# Tuning a minibinder against a DinB-like protein

The target, a DinB-like domain-containing protein from Domibacillus: MESIKQFLFSRSFTVDTLQNVPVEKWDEQPSGCPNSIRWNAGHIYFSTEALLNMADESYKVERPEWGVLFATGTRPSEWTGDVTEAAAILQALKQQGARIEAHFAGKLTAAASIPLNIRGHEMENAEAILQFVTWHEGSHAGMIKTISNVLK

The starting binder, 90 residues long: SLYERLLRMFEEAEAQAKDNPGSRKQLREMRRLLREFQRLEAADDDGSPETEAAKARILFLFFRSRARTLAALANDDDDDDDDDFDFDFF

Folding the sequences together gives this model.
């Protein structure tokens, strides 16, 4: 219960931060920054889908094709062709928050479908992975906020 | 095309992981998924719901195997005083 509340708080902060950035600045990259606000927003969405499917395989991944733009190791400098619109990313992030709350209510102590181990940090139940998702989002939301402040 | 983009992403992961034995299973899986995706694109004349669902599942599995490949590279580095570890990975 508390882990879902913390996740929803983190998501609301992400959405509020994004809504305060003019869309024309979503692709601007400050000197030395290898990514953009658009990339970070899409990356939060895509990574959250993938990680929570590992927490519970009945959580079905939506928009898997977004991985071409937003998966780990991608970067805006390599994008060719159309990119996901800011409004679509914002809408997806809002819908994702509600879907996660509904899906995981009462299920957090269940064993992970695919336990994770990242540099010795073991995550063996759904709650551990949701907490990792929350931490991961906060890291990228902080980057969004920093980029936004630099571009002012 | 989407297939060409996935192929490039596979080739990049393969190049980074070619000397990492912990990545071999996931690289083989990525290659298998890429071939199956190509077959579905070549055969898909009408975009049926069943074909689109199969493509979506393949894309999901491809990116999951890719993430595991990249994580294995991070876990295989026993020289832990390396300050170049890039958490942008997540």
């Amino acid at each position: 219960m508390e882990s879902i509340k913390q996740f929803l708080f983190s998501r609301s902060f992400t959405v509020d931060t994004l809504q305060n950035v003019p869309v024309e600045k979503w692709d601007e990259q400050p000197s030395g920054c290898p990514n953009s606000i658009r990339w970070n927003a899409g990356h939060i969405y895509f990574s959250t889908e993938a990680l929570l499917n590992m927490a519970d395989e009945s959580y079905k991944v939506e928009r898997p094709e977004w991985g071409v733009l937003f998966a780990t190791g991608t970067r805006p400098s390599e994008w060719t062709g159309d990119v996901t619109e800011a409004a679509a990313i914002l809408q997806a992030l809002k819908q994702q928050g509600a879907r996660i709350e509904a899906h995981f209510a009462g299920k957090l102590t269940a064993a992970a479908s695919i336990p994770l181990n990242i540099r010795g940090h073991e995550m063996e139940n759904a709650e551990a992975i949701l907490q990792f998702v929350t931490w991961h989002e906060g890291s990228h939301a902080g980057m969004i906020k920093t980029i936004s402040n630099v571009l002012k | 095309s989407l297939y060409e983009r996935l192929l490039r992403m596979f080739e990049e992961a393969e190049a980074q992981a070619k000397d990492n034995p912990g990545s071999r299973k996931q690289l083989r899986e990525m290659r298998r998924l890429l071939r199956e995706f190509q077959r579905l694109e070549a055969a898909d004349d009408d975009g049926s719901p069943e074909t689109e669902a199969a493509k979506a599942r393949i894309l999901f599995l491809f990116f999951r195997s890719r993430a595991r490949t990249l994580a294995a590279l991070a876990n295989d580095d026993d020289d832990d005083d390396d300050d170049d570890f890039d958490f942008d990975f997540f």

The site spans the target's helices and loops, including Phe46, the stretch from Val61 to Thr74, and a strand bearing Asn117 and Ile118. The binder meets it with its first and third helices and its tail.

All structures and changes in binding here are predictions, not measurements. Every swap is in the binder, and each mutant is compared with the parent, the best design so far.

## F89D

What happens with an acid in the tail? Phe89 rests against the target's Thr72 and hydrogen-bonds to it through its own backbone.

Result: Predicted affinity decreases. Asp89 finds no lasting partner, and neighboring Phe90 loses its backbone bond to the target's His136. The ring probably helps hold the tail in place.

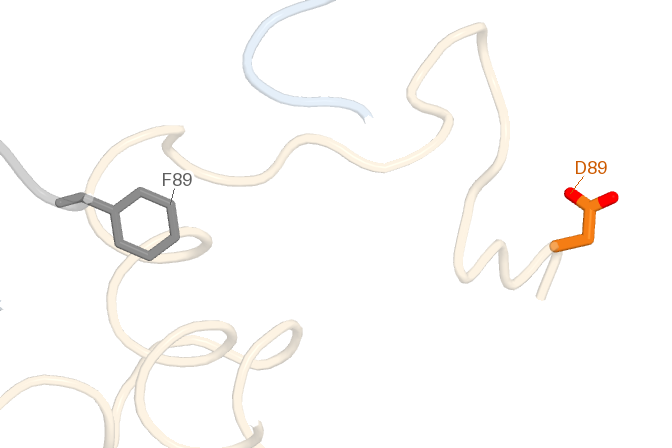
F89D, with the old side chain gray and the new one orange; target residues, blue in these close-ups, are too distant to appear. The close-ups each come from a single predicted structure, whose polar contacts are dashed; the description keeps to bonds found in a majority of the models.

## M9L

Can leucine stand in for Met9, which grazes the target's Gly67, Val68 and Thr74 from the first helix?

Result: Predicted binding is reduced. Leu9 settles against Thr74, so the contacts offer no clear explanation.

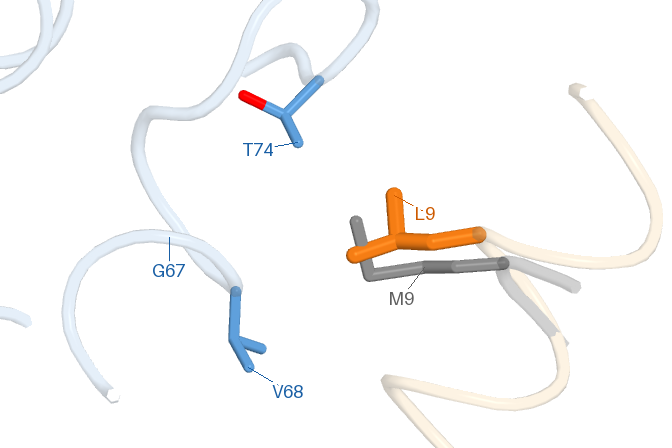
M9L beside the target's Gly67, Val68 and Thr74.

## E12K

What does reversing a charge do? Glu12, in the first helix, lies near the target's equally negative Glu78.

Result: Predicted affinity increases, and E12K enters the parent. Lys12 hydrogen-bonds to the backbone of the target's Gly73. That bond and relief from Glu78 likely outweigh the new closeness to the target's positive Arg75.

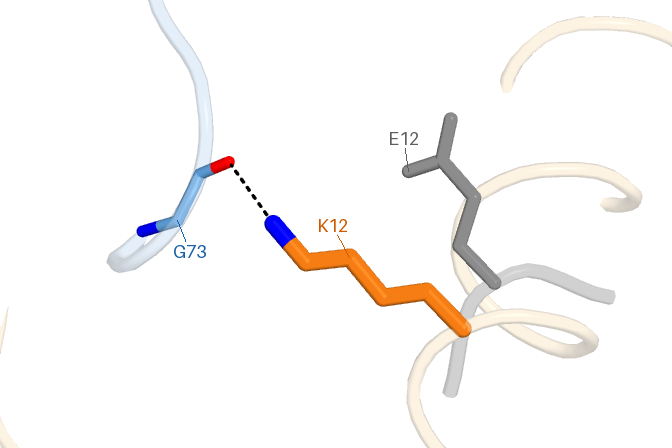
E12K with the target's Gly73.

## F63Y

How does a hydroxyl fare on Phe63? This third-helix ring nestles among the target's Phe46, Gly67, Val68 and Ala71.

Result: The mutant is predicted to bind far worse. Tyr63 bonds to the target backbone at Pro64 and Val68, but the binder shifts, and its Lys12 and Asn75 lose their hydrogen bonds. The pocket seems unable to take the hydroxyl without displacing the binder.

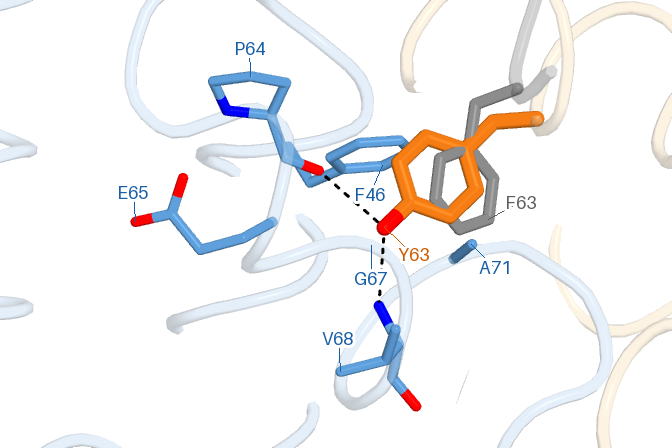
F63Y among the target's Phe46, Pro64, Glu65, Gly67, Val68 and Ala71.

## A71N

What if the binder's Ala71, which only brushes the target's Asn117 from the third helix, becomes an amide?

Result: Predicted binding is essentially unchanged, and the parent stays. Asn71 bonds to the Asn117 backbone, perhaps just repaying the cost of shedding water.

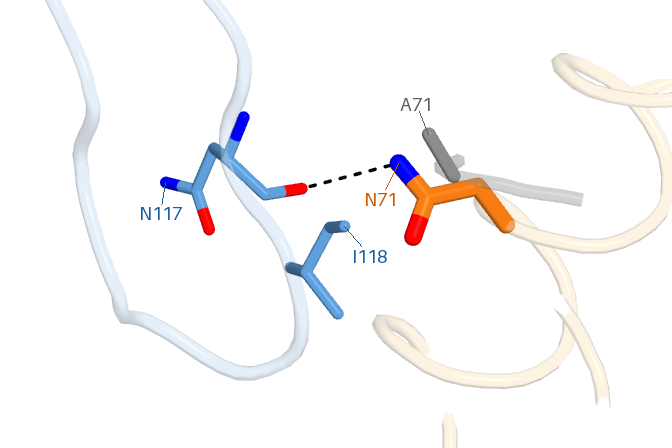
A71N near the target's Asn117 and Ile118.

## R64V

Can valine replace Arg64? This third-helix residue leans on the target's Ile114 and, in the starting model, forms a salt bridge with its Glu57.

Result: Predicted affinity decreases sharply. Val64 touches the target's Met54 instead, and the binder's Lys12 loses its bond. Valine probably lacks the reach and charge that suit this spot, and it is a poor helix former.

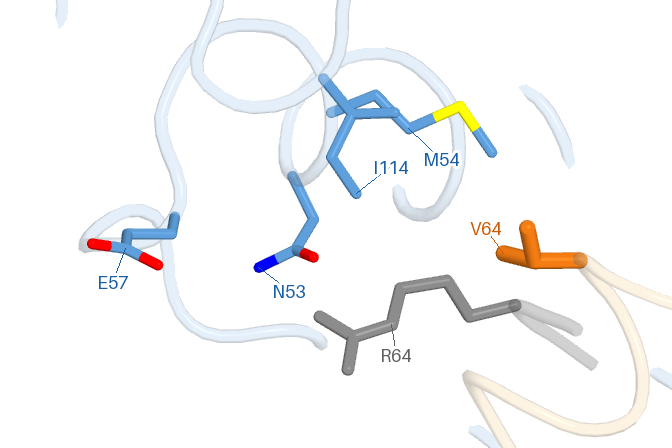
R64V with the target's Asn53, Met54, Glu57 and Ile114.

## R5E, L6F and F89D

What if the first helix and tail change together? Arg5 and Leu6 lie against the target's Val68, and Phe89 now against its Ile118.

Result: The trio is predicted to be very damaging. Glu5 and Phe6 still meet Val68, and Asp89's backbone bonds to the target's Thr72, but the binder moves and its Phe63 leaves Val68. F89D is unfavorable alone, though its share here is unknown.

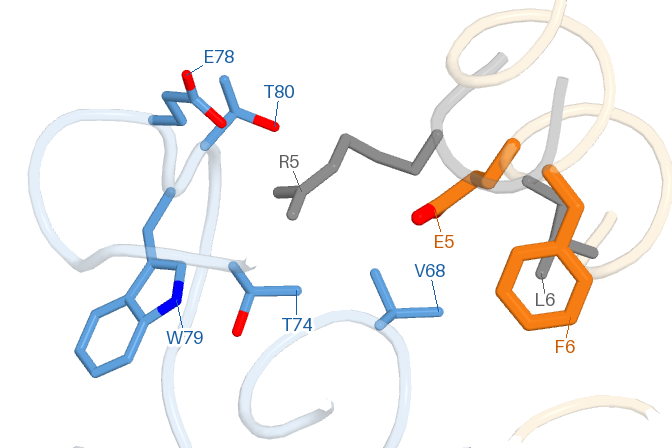
R5E and L6F near the target's Val68, Thr74, Glu78, Trp79 and Thr80.

## F60Y

How does tyrosine do at Phe60, a third-helix ring lying across the target's Asn53 and Val61?

Result: Predicted binding is reduced. Tyr60 keeps both contacts and adds a hydrogen bond to Asn53, so the contacts leave the loss unexplained.

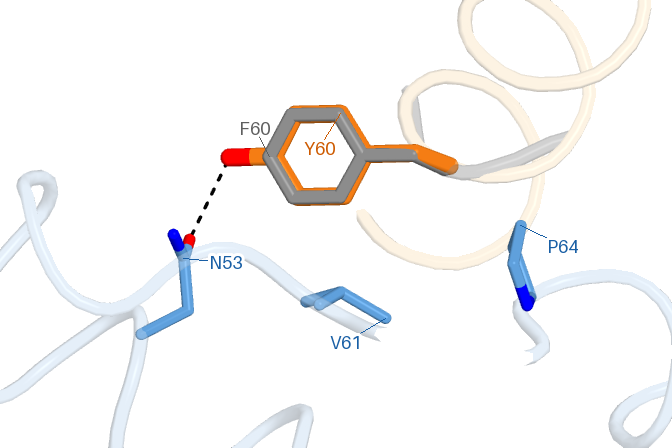
F60Y with the target's Asn53, Val61 and Pro64.

## R5S, D86N and D88S

What comes of removing three charges? Arg5 touches the target's Val68; in the tail, Asp88 skims its Thr72 and Asp86 has no regular partner.

Result: The set is predicted to be tolerated, without displacing the parent. Ser5 still reaches Val68, while Asn86 and Ser88 hold nothing steadily. These charges appear dispensable as a group.

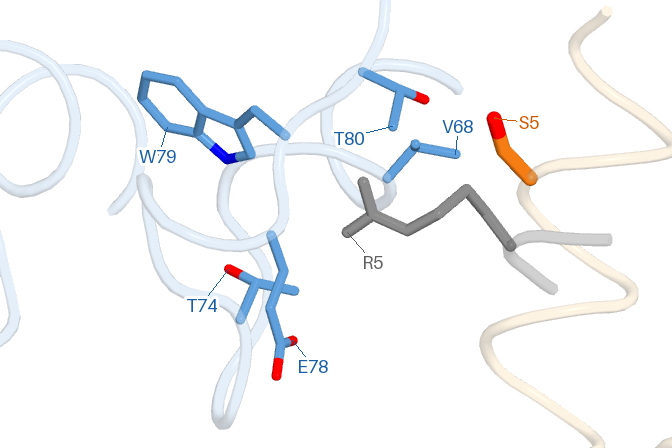
R5S near the target's Val68, Thr74, Glu78, Trp79 and Thr80.

## F90Y

What about tyrosine at the very end, where Phe90 lightly touches the target's His43 and Thr72 in this model?

Result: Predicted binding is about the same, so Phe90 stays. Tyr90 contacts the target's Met143 and bonds through its backbone to His140. The terminus may be mobile enough for either ring.

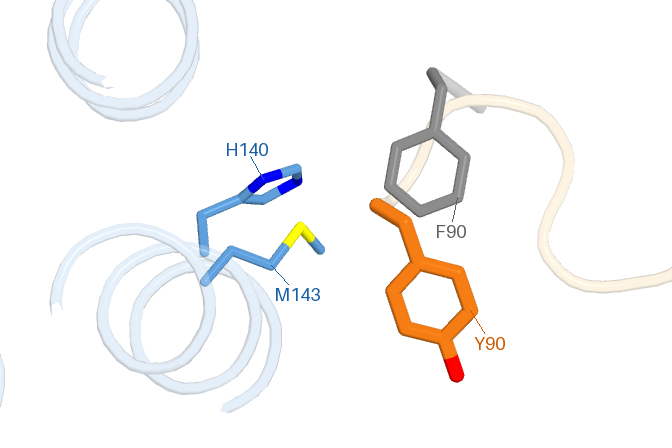
F90Y with the target's His140 and Met143.

## Q26F

Does a swap in the second helix register? Gln26 makes no sustained contact with the target.

Result: Predicted binding is improved, and Q26F is carried forward. Phe26 has no steady target partner either, but the binder's Arg64 gains a bond to Asn53, its Asn75 meets Ile118, and its Phe90 backbone bonds to His140. The effect is presumably indirect, perhaps through the binder's own packing.

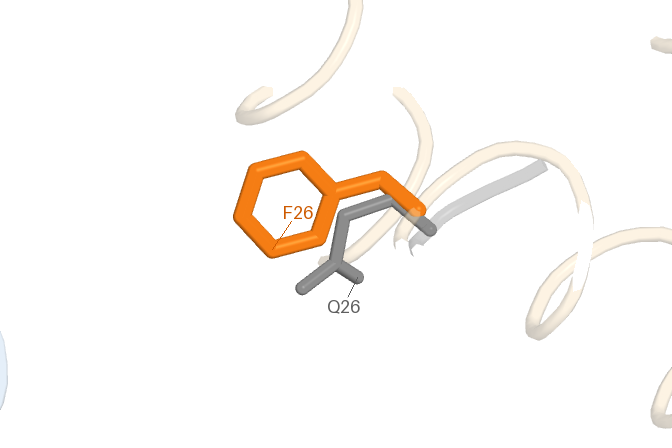
Q26F, with no target residue near enough to draw.

## K12E, L59A and F90Y

How do these three combine? Lys12 just reaches the target's Glu78, and third-helix Leu59 covers its Pro64 and Glu65. Phe90 lies on the target's Ile118, with backbone bonds to His43, His136 and His140.

Result: The mutant is predicted to bind worse. Glu12 again faces a like charge, Ala59 loses touch, and Tyr90 gives up Ile118 and His140. Renewed repulsion fits the earlier E12K result, but the causes cannot be separated.

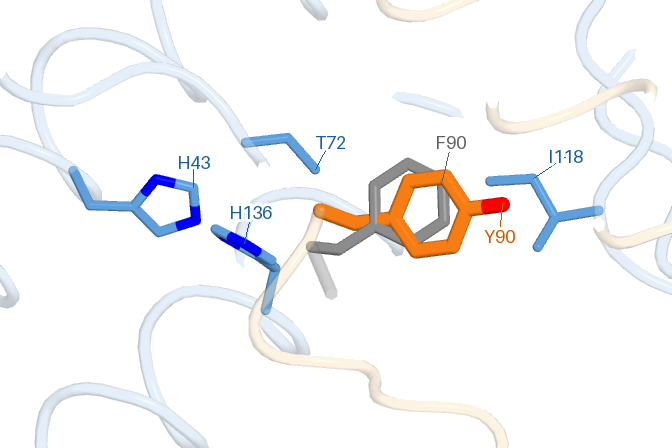
F90Y with the target's His43, Thr72, Ile118 and His136.

## L59T, F60A and A71I

What if bulk moves along the third helix? Leu59 contacts the target's Pro64 and Glu65, Phe60 its Asn53 and Val61, and the binder's Ala71 nothing consistently.

Result: The combination is predicted to be advantageous and becomes the parent. Thr59 keeps Pro64, Ala60 keeps Val61, and Ile71 reaches the target's Ile118. The binder's Ala74 backbone also bonds to the target's Arg119. The helix may sit more snugly, though no single swap can be credited.

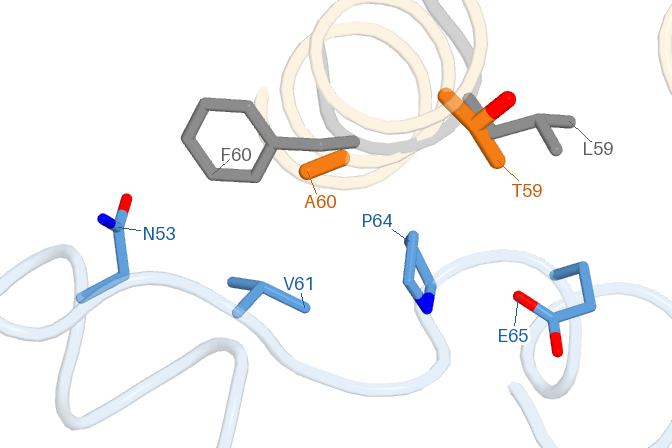
L59T and F60A with the target's Asn53, Val61, Pro64 and Glu65.

## M9I, A60F and F63E

What if the ring returns to 60 while 63 turns acidic and 9 becomes branched? Met9 touches the target's Val68, Ala60 its Val61, and Phe63 fills the pocket by its Phe46.

Result: Predicted affinity decreases greatly. Phe60 spreads over the target from Phe46 to Pro64, but Ile9 and Glu63 both lose Val68. A charge in that nonpolar pocket is a plausible culprit, though it is not tested alone.

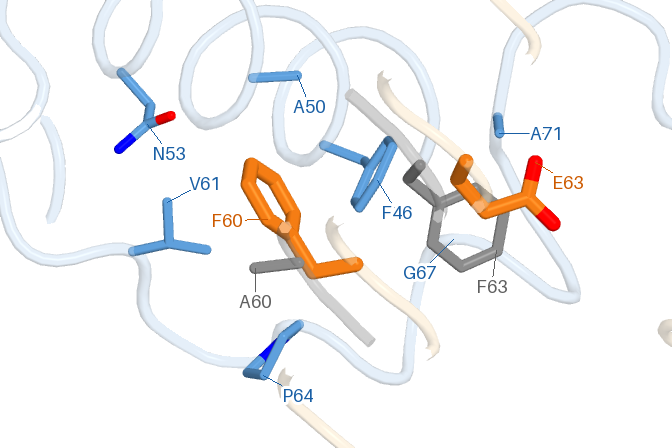
A60F and F63E among the target's Phe46, Ala50, Asn53, Val61, Pro64, Gly67 and Ala71.

## A67L

What does more bulk do at Ala67, a third-helix residue with no firm target contact?

Result: Predicted binding is effectively unchanged, and the swap is not kept. Leu67 only grazes the target's Leu51, Met54 and Thr72, probably too loosely to matter.

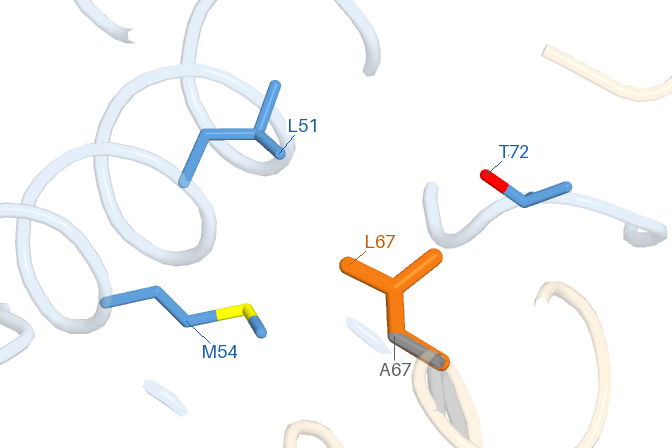
A67L near the target's Leu51, Met54 and Thr72.

## L6M, D76N and D79P

Do peripheral positions count? Leu6 brushes the target's Val68, while Asp76 and Asp79, late in the third helix, have no stable partners.

Result: The swaps are predicted to be tolerated, and the parent stands. Met6 brushes Val68 too, and Asn76 and Pro79 remain unengaged, which may explain the indifference.

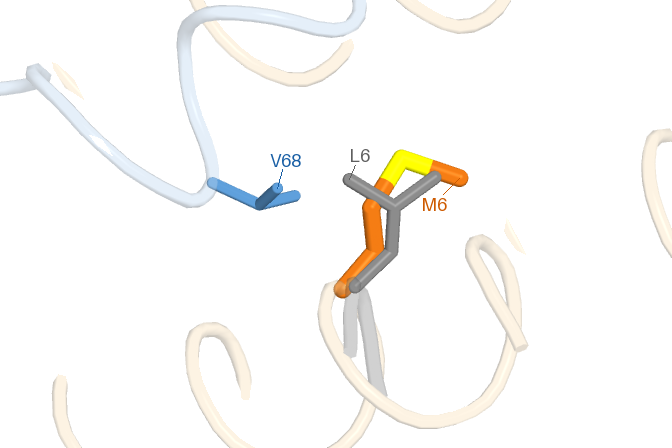
L6M beside the target's Val68.

## The final design

The best design carries E12K, Q26F, L59T, F60A and A71I. It is predicted to bind far better than the start, with a confidently modelled interface.

Its sequence: SLYERLLRMFEKAEAQAKDNPGSRKFLREMRRLLREFQRLEAADDDGSPETEAAKARITALFFRSRARTLIALANDDDDDDDDDFDFDFF

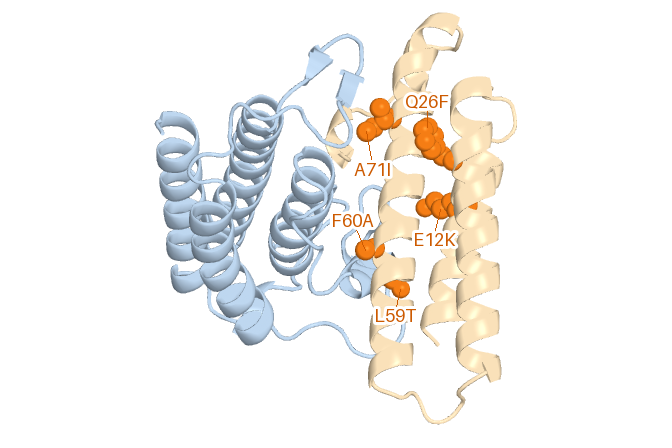
The final complex, target pale blue and binder pale orange, with side chains that differ from the start as orange spheres.

## What this target wants

The predictions favor an interface built on the binder's third helix: phenylalanine at 63 for the pocket by the target's Phe46 and Val68, and long, positive arginine at 64 for its Asn53, Glu57 and Ile114. As a set, they favor small residues at 59 and 60 with isoleucine at 71. The binder's Arg66 and Asn75 add hydrogen bonds to the target backbone, though neither is varied.

Elsewhere, they prefer lysine at 12 near the target's Glu78, methionine at 9, phenylalanine at 26, and aromatic rings at 89 and 90, with the terminal backbone meeting the target's histidines.

They disfavor acids at 12 and 89, leucine at 9, valine at 64, and tyrosine at 60 or 63. As those tyrosines show, an extra hydrogen bond need not raise predicted affinity.